An arginine on one of the target's helices, close to an aspartate of opposite charge, gave this site its character. Beside that charged patch lay strands lined with nonpolar side chains. The target was a pseudouridine synthase RsuA/RluA-like domain-containing protein, and the starting design was a 63-residue minibinder that met it with two helices and the loop between them.

Target sequence: MFREQRGDKRYLALVPGIWKEKSLQVTLPLYKYLTPEGERRVRIAKGRDLQSPEVKPAETHFRLKQQYPGYALVEARLKTGRTHQIRVHLAALGYPIIGDDKYGDFALNKSLATSRRLERMFLHAVSMRCKHPVSGDPLAIEAPLPDALASFLHAIESDKP

Starting binder: MKKLTEEQKEKIREKAFRKFFSEIGEALEDAKDKSSVLAAQPMIDALYKILVKYYQETGKDDI

All structures and effects on binding described here were predicted by computation, and none was measured in an experiment.

At the start, the binder's first helix set Phe20 against the target's Lys9, Tyr11, Ala125 and Met128. Its loop offered acidic side chains to the target's Lys32, Arg40 and that helical arginine, Arg87. Its second helix laid Met43 across the strands. A script chose the substitutions, making each trial on the running best.

## Trial 1: position 38

Glutamate in place of Leu38 was predicted to be harmful. Both side chains rested on the target's Arg120 from the second helix, but glutamate formed no salt bridge with it. The binder also shifted, taking its Phe20 away from the target's Ala125 and Met128. Putting opposite charges near each other did not guarantee that they would pair.

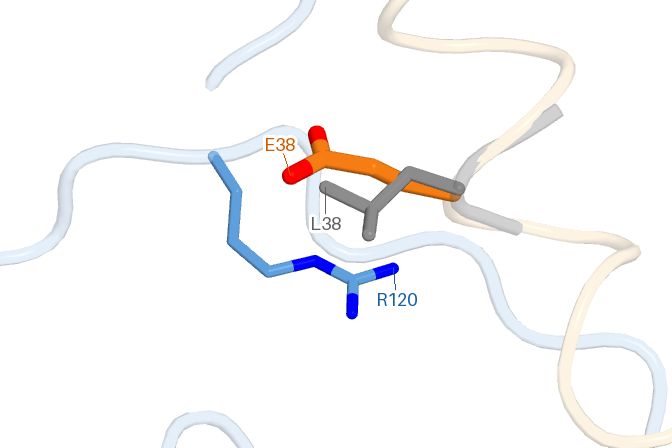
Glutamate in place of Leu38 beside the target's Arg120, with the old side chain gray, the new one orange and the target's residues blue. Throughout, dashed lines are the polar contacts of just the one model drawn; a bond that most other predictions lack is treated as absent in the text.

## Trial 2: position 20

Tryptophan in place of Phe20 ranked about level with the running best and was not kept. The larger ring still lay against the target's Tyr11, Ala125 and Met128, but no longer met Lys9. There was apparently room for it, though nothing more for it to reach.

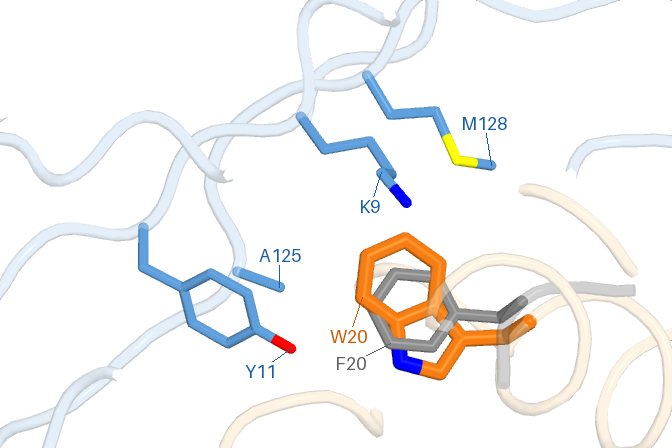
Tryptophan in place of Phe20, with the target's Lys9, Tyr11, Ala125 and Met128.

## Trial 3: position 60

With methionine in place of Lys60, the design came out behind in the prediction. Neither side chain, in the binder's tail, made steady contact with the target. The pose nevertheless moved, and the first helix lost packing on the target's Ala125 and Lys9. The local contacts did not explain why.

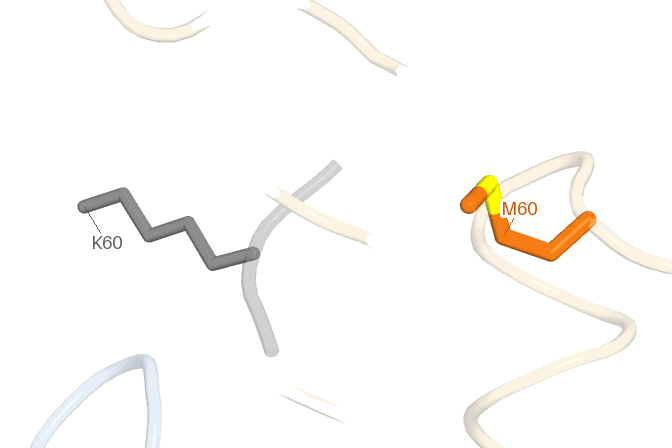
Methionine in place of Lys60, with the old binder laid onto the new pose and no target residue near enough to draw.

## Trial 4: position 38

Glutamine in place of Leu38 scored above the starting design and became the running best. It leaned on the target's Arg120 just as leucine had, so no new contact accounted for the gain. Perhaps a neutral, polar side chain suited this spot better than either a greasy or an acidic one.

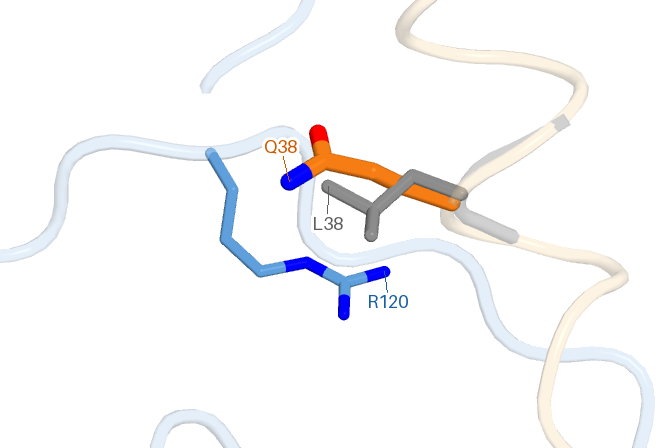
Glutamine in place of Leu38, next to the target's Arg120.

## Trial 5: position 30

Asparagine in place of Asp30 was predicted to be harmless, without being an improvement. In the running best, this loop aspartate formed salt bridges with the target's Lys32 and Arg40 and a hydrogen bond with Thr83. Asparagine only grazed Thr83, but the binder's Glu26 picked up hydrogen bonds there, which may have offset the loss. Aspartate stayed.

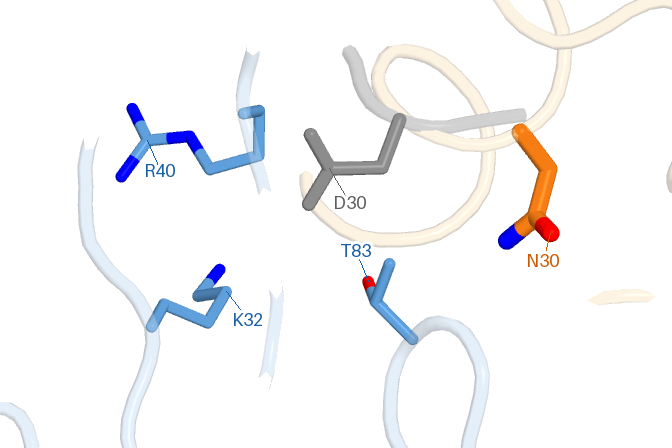
Asparagine in place of Asp30, with the target's Lys32, Arg40 and Thr83.

## Trial 6: position 35

Leucine in place of Ser35 ranked far lower. The serine, early in the second helix, had hydrogen-bonded to the target's Asp101 and nestled against Met121. With leucine, the binder could not be placed reliably, so its contacts were unknown. A bulky nonpolar group probably fitted poorly among the charges here.

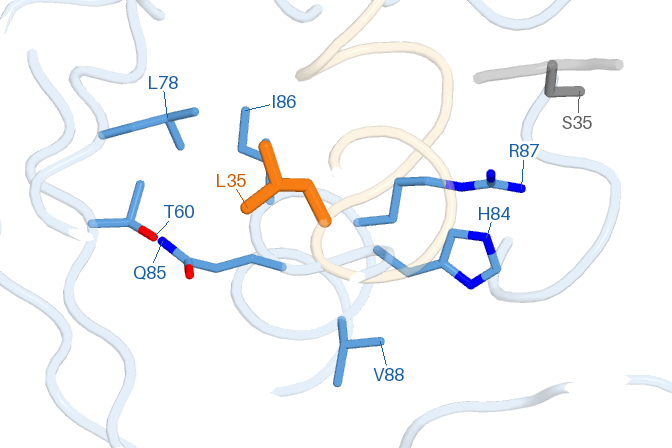
Leucine in place of Ser35, laid onto the earlier design's pose, near target residues including His84, Gln85, Ile86 and Arg87.

## Trial 7: position 47

Histidine in place of Leu47 made little difference to the prediction, and leucine remained. Either side chain reached the target's Ile141 from the second helix. A few contacts disappeared elsewhere, including the salt bridge from the binder's Glu23 to the target's Lys9, at no evident cost.

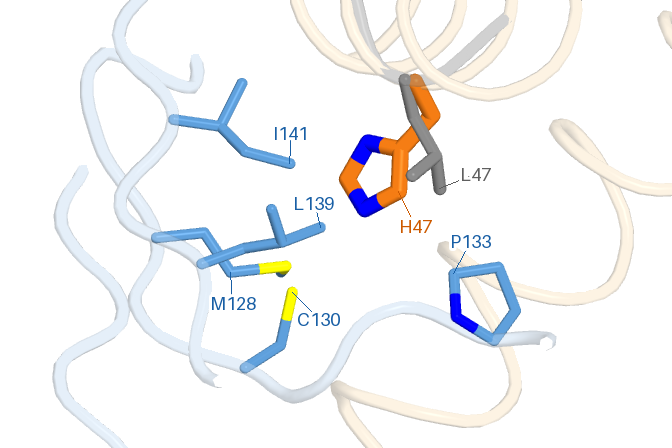
Histidine in place of Leu47, among the target's Met128, Cys130, Pro133, Leu139 and Ile141.

## Trial 8: position 33

With leucine in place of Asp33, the design scored far below the running best. This loop aspartate had paired with the target's Arg87 and Lys102, despite the like charge of nearby Asp101. Leucine made only a backbone hydrogen bond with the target's His84, and the binder shifted, pulling its Phe20 off Ala125 and Met128. The lost salt bridges had likely helped hold the pose.

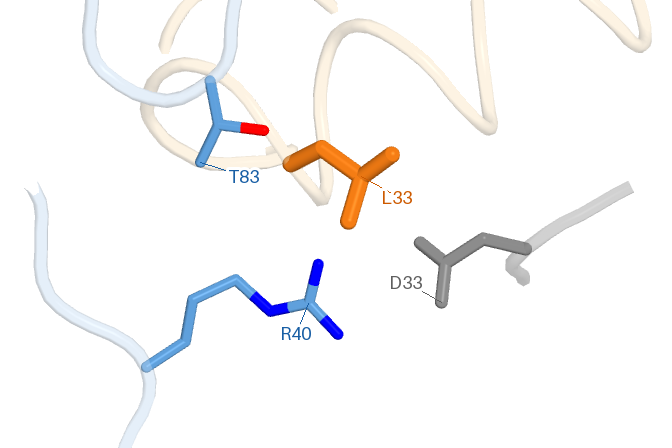
Leucine in place of Asp33, with the old binder laid onto the new pose, near the target's Arg40 and Thr83.

## Trial 9: position 19

Tyrosine in place of Lys19 was predicted to be helpful and was carried forward with Gln38. Both first-helix residues lay against the target's Cys130 and Pro133 and hydrogen-bonded to the backbone of Lys131. Since the partners were unchanged, the reason could only be inferred: a rigid ring may have covered that nonpolar patch better than a flexible, charged chain.

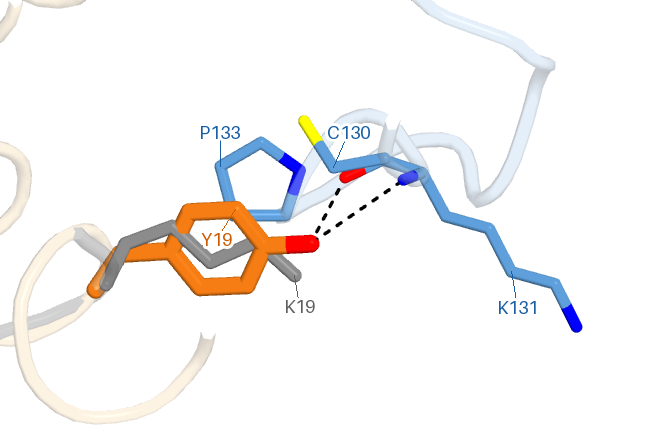
Tyrosine in place of Lys19, with the target's Cys130, Lys131 and Pro133.

## Trial 10: positions 38 and 51

Asparagine in place of Gln38, together with methionine in place of Leu51, came out about even, and neither was kept. The shorter amide nearly lost touch with the target's Arg120. Farther along the second helix, methionine retained the target's Pro133 and added Val134. This trial alone could not distinguish two negligible effects from two that cancelled.

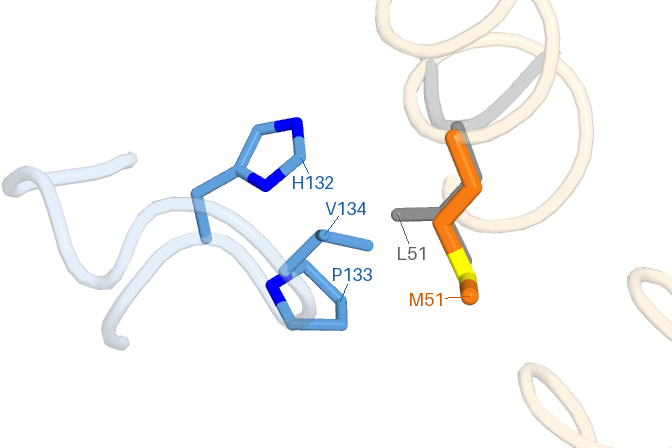
Methionine in place of Leu51, with the target's His132, Pro133 and Val134.

## Trial 11: positions 20 and 39

Proline in place of Phe20 and glutamate in place of Ala39 were jointly predicted to be very harmful. Proline kept the target's Met128 and gained a backbone hydrogen bond to Lys9, but lost Ala125. Glutamate preserved alanine's packing on the target's Leu123 and backbone bond with Ala125, while adding Met121. Proline may have strained the first helix, or glutamate may have crowded a close approach by the second. The blame could not be divided.

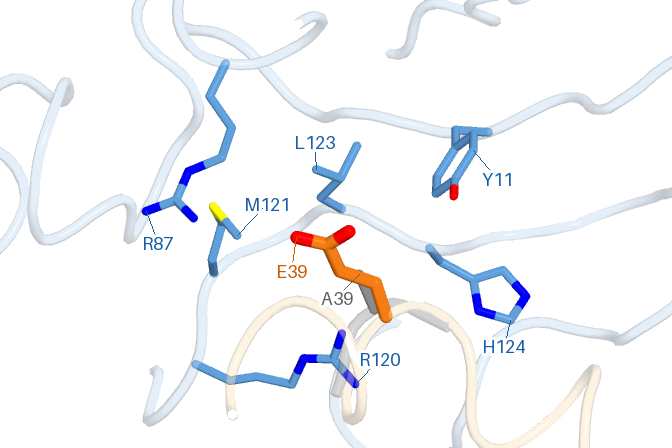
Glutamate in place of Ala39, among target residues including Arg120, Met121, Leu123 and His124.

## Trial 12: position 24

Glycine in place of Ile24 scored about the same as the running best and was set aside. Isoleucine, late in the first helix, had touched the target's Lys9 and shared a backbone hydrogen bond with Gly81. Glycine held no lasting contact. The binder's Phe20 took up Lys9 instead, possibly making up the difference.

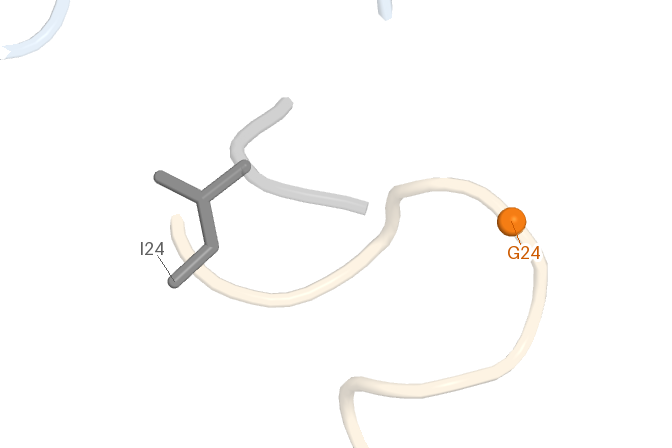
Glycine in place of Ile24, with the old binder laid onto the new pose and no target residue close enough to show.

## Trial 13: positions 40 and 51

The design with leucine in place of Ala40 and glutamate in place of Leu51 ranked lower. Alanine had only brushed the target's Ala125, whereas leucine reached Tyr11, and glutamate met the target's His132 as well as Pro133. Meanwhile the first helix lost packing on Ala125, Met128 and Cys130. Either added bulk or a charge beside proline could have been responsible.

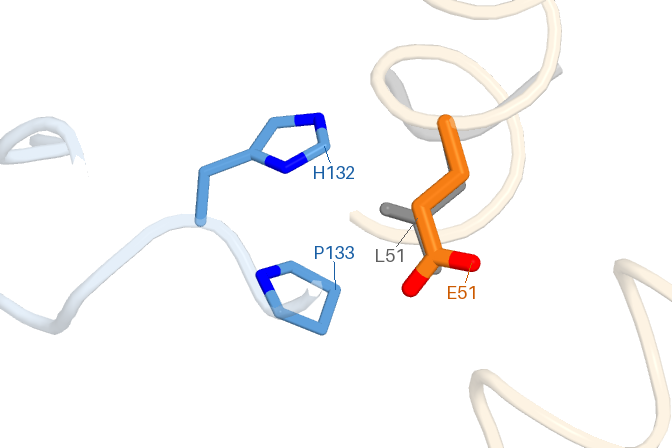
Glutamate in place of Leu51, beside the target's His132 and Pro133.

## Trial 14: position 24

Phenylalanine in place of Ile24 left the ranking essentially unchanged, so isoleucine stayed. The ring spread over the target's Lys9, Tyr11 and Leu78, but the backbone bond to Gly81 was lost. With both glycine and phenylalanine tolerated, side-chain size seemed to matter little here.

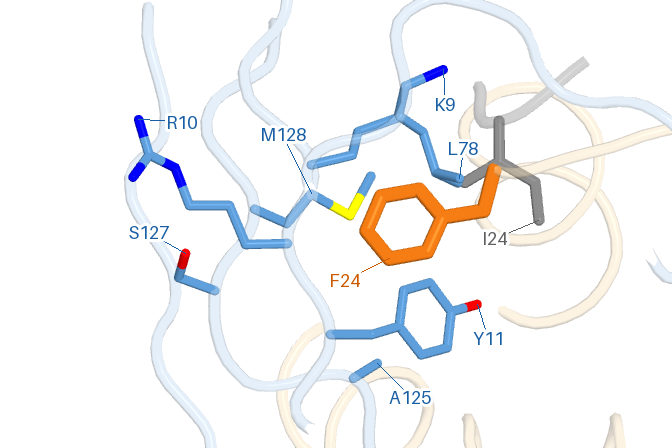
Phenylalanine in place of Ile24, with target residues including Lys9, Tyr11 and Leu78.

## Trial 15: position 51

On its own, methionine in place of Leu51 was predicted to be harmless but no better, and was not adopted. It again added the target's Val134 to the contact with Pro133. This suggested that the asparagine paired with it earlier had also been roughly neutral.

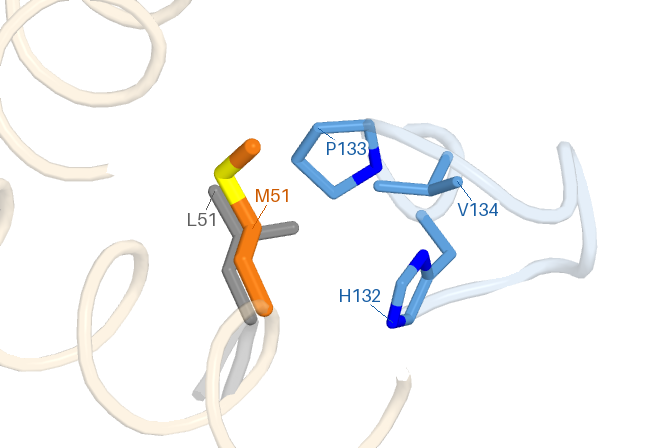
Methionine in place of Leu51, facing the target's His132, Pro133 and Val134.

## Trial 16: position 47

Phenylalanine in place of Leu47 came out level with the running best, which stood. Leucine had met only the target's Ile141, while the ring also reached Met128 and Cys130. Once more, touching more of the target brought no predicted gain.

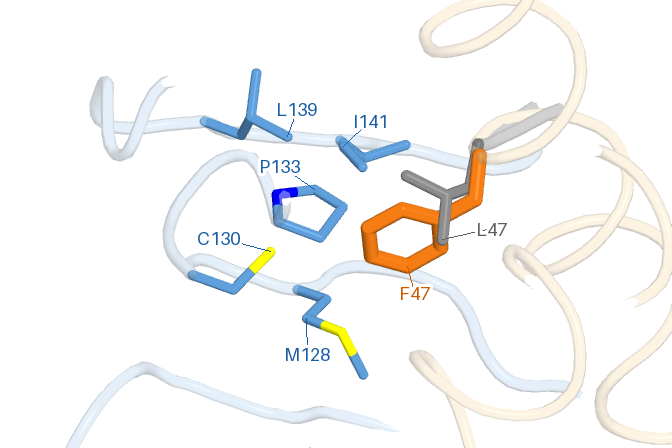
Phenylalanine in place of Leu47, among the target's Met128, Cys130, Pro133, Leu139 and Ile141.

## Trial 17: positions 26 and 35

Tyrosine in place of Glu26, combined with aspartate in place of Ser35, came out ahead in the prediction, and both entered the running best. In the loop, tyrosine kept the backbone bond with the target's Gly81 and the packing on Thr83, and added Arg82. Aspartate stayed against the target's Met121 and traded the hydrogen bond to Asp101 for salt bridges with Arg87 and Lys102, although it now sat near Asp101's like charge. Either substitution, or both, might have supplied the gain.

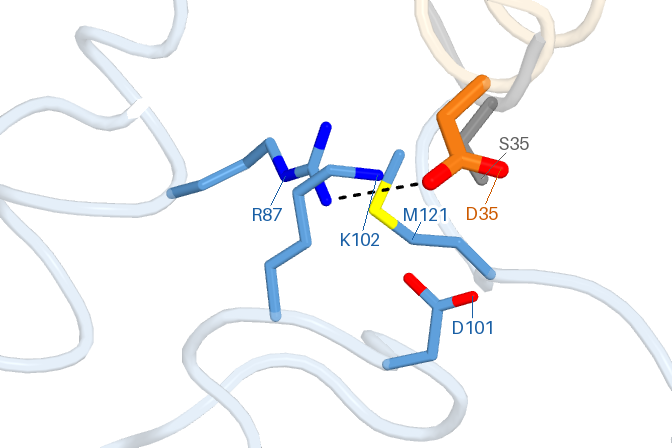
Aspartate in place of Ser35, with the target's Arg87, Asp101, Lys102 and Met121.

## Trial 18: position 26

Glutamate in place of Tyr26 scored below the running best, so tyrosine stayed. Glutamate kept the backbone bond to the target's Gly81 and formed salt bridges with Lys32 and Arg82, but gave up the ring's packing on Arg82 and Thr83. With Asp35 present, that packing seemed worth more than the charge pairs. This reversal isolated a benefit from tyrosine while leaving aspartate's own share unsettled.

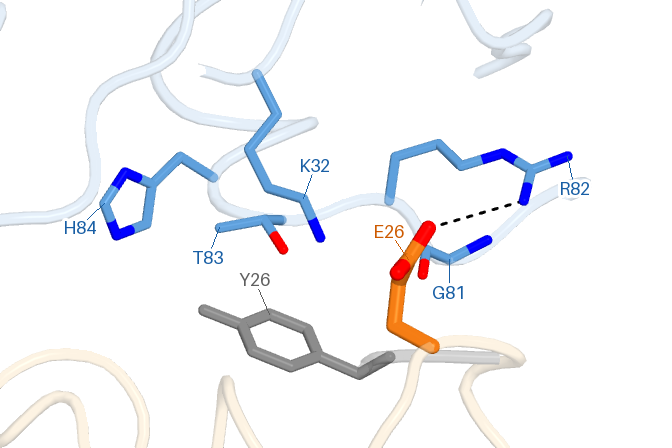
Glutamate in place of Tyr26, with the target's Lys32, Gly81, Arg82, Thr83 and His84.

## What the predictions favored

The best design overall came from trial 17 and carried Tyr19, Tyr26, Asp35 and Gln38. It ranked far higher than the start, and its interface was predicted with confidence.

Final binder: MKKLTEEQKEKIREKAFRYFFSEIGYALEDAKDKDSVQAAQPMIDALYKILVKYYQETGKDDI

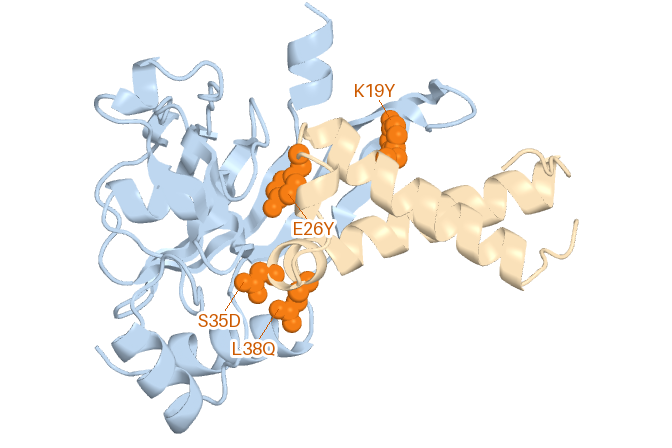
The whole final complex, with the target pale blue, the binder pale orange and the side chains that differ from the start as orange spheres.

The predictions favored a nonpolar core, with the binder's Phe20 on the target's Ala125 and Met128, a small Ala39 bonded backbone to backbone with Ala125, and Met43, which was never varied, spanning the strands. Around that core they preferred tyrosine at binder position 19, against the target's Cys130 and Pro133, and at position 26, against Arg82 and Thr83. At position 38 they favored a neutral amide beside the target's Arg120.

Facing the target's Arg87, Asp101 and Lys102, they favored aspartate at binder position 33 and a small polar or acidic residue at 35. Leucine at either position was the clearest thing to avoid. Also disfavored were glutamate at 38, methionine at 60, proline at 20 combined with glutamate at 39, and leucine at 40 combined with glutamate at 51. Extra nonpolar reach at positions 24, 47 and 51 was tolerated but earned nothing, so the predicted priorities were to keep the core, place the tyrosines and meet the charged patch with polar side chains.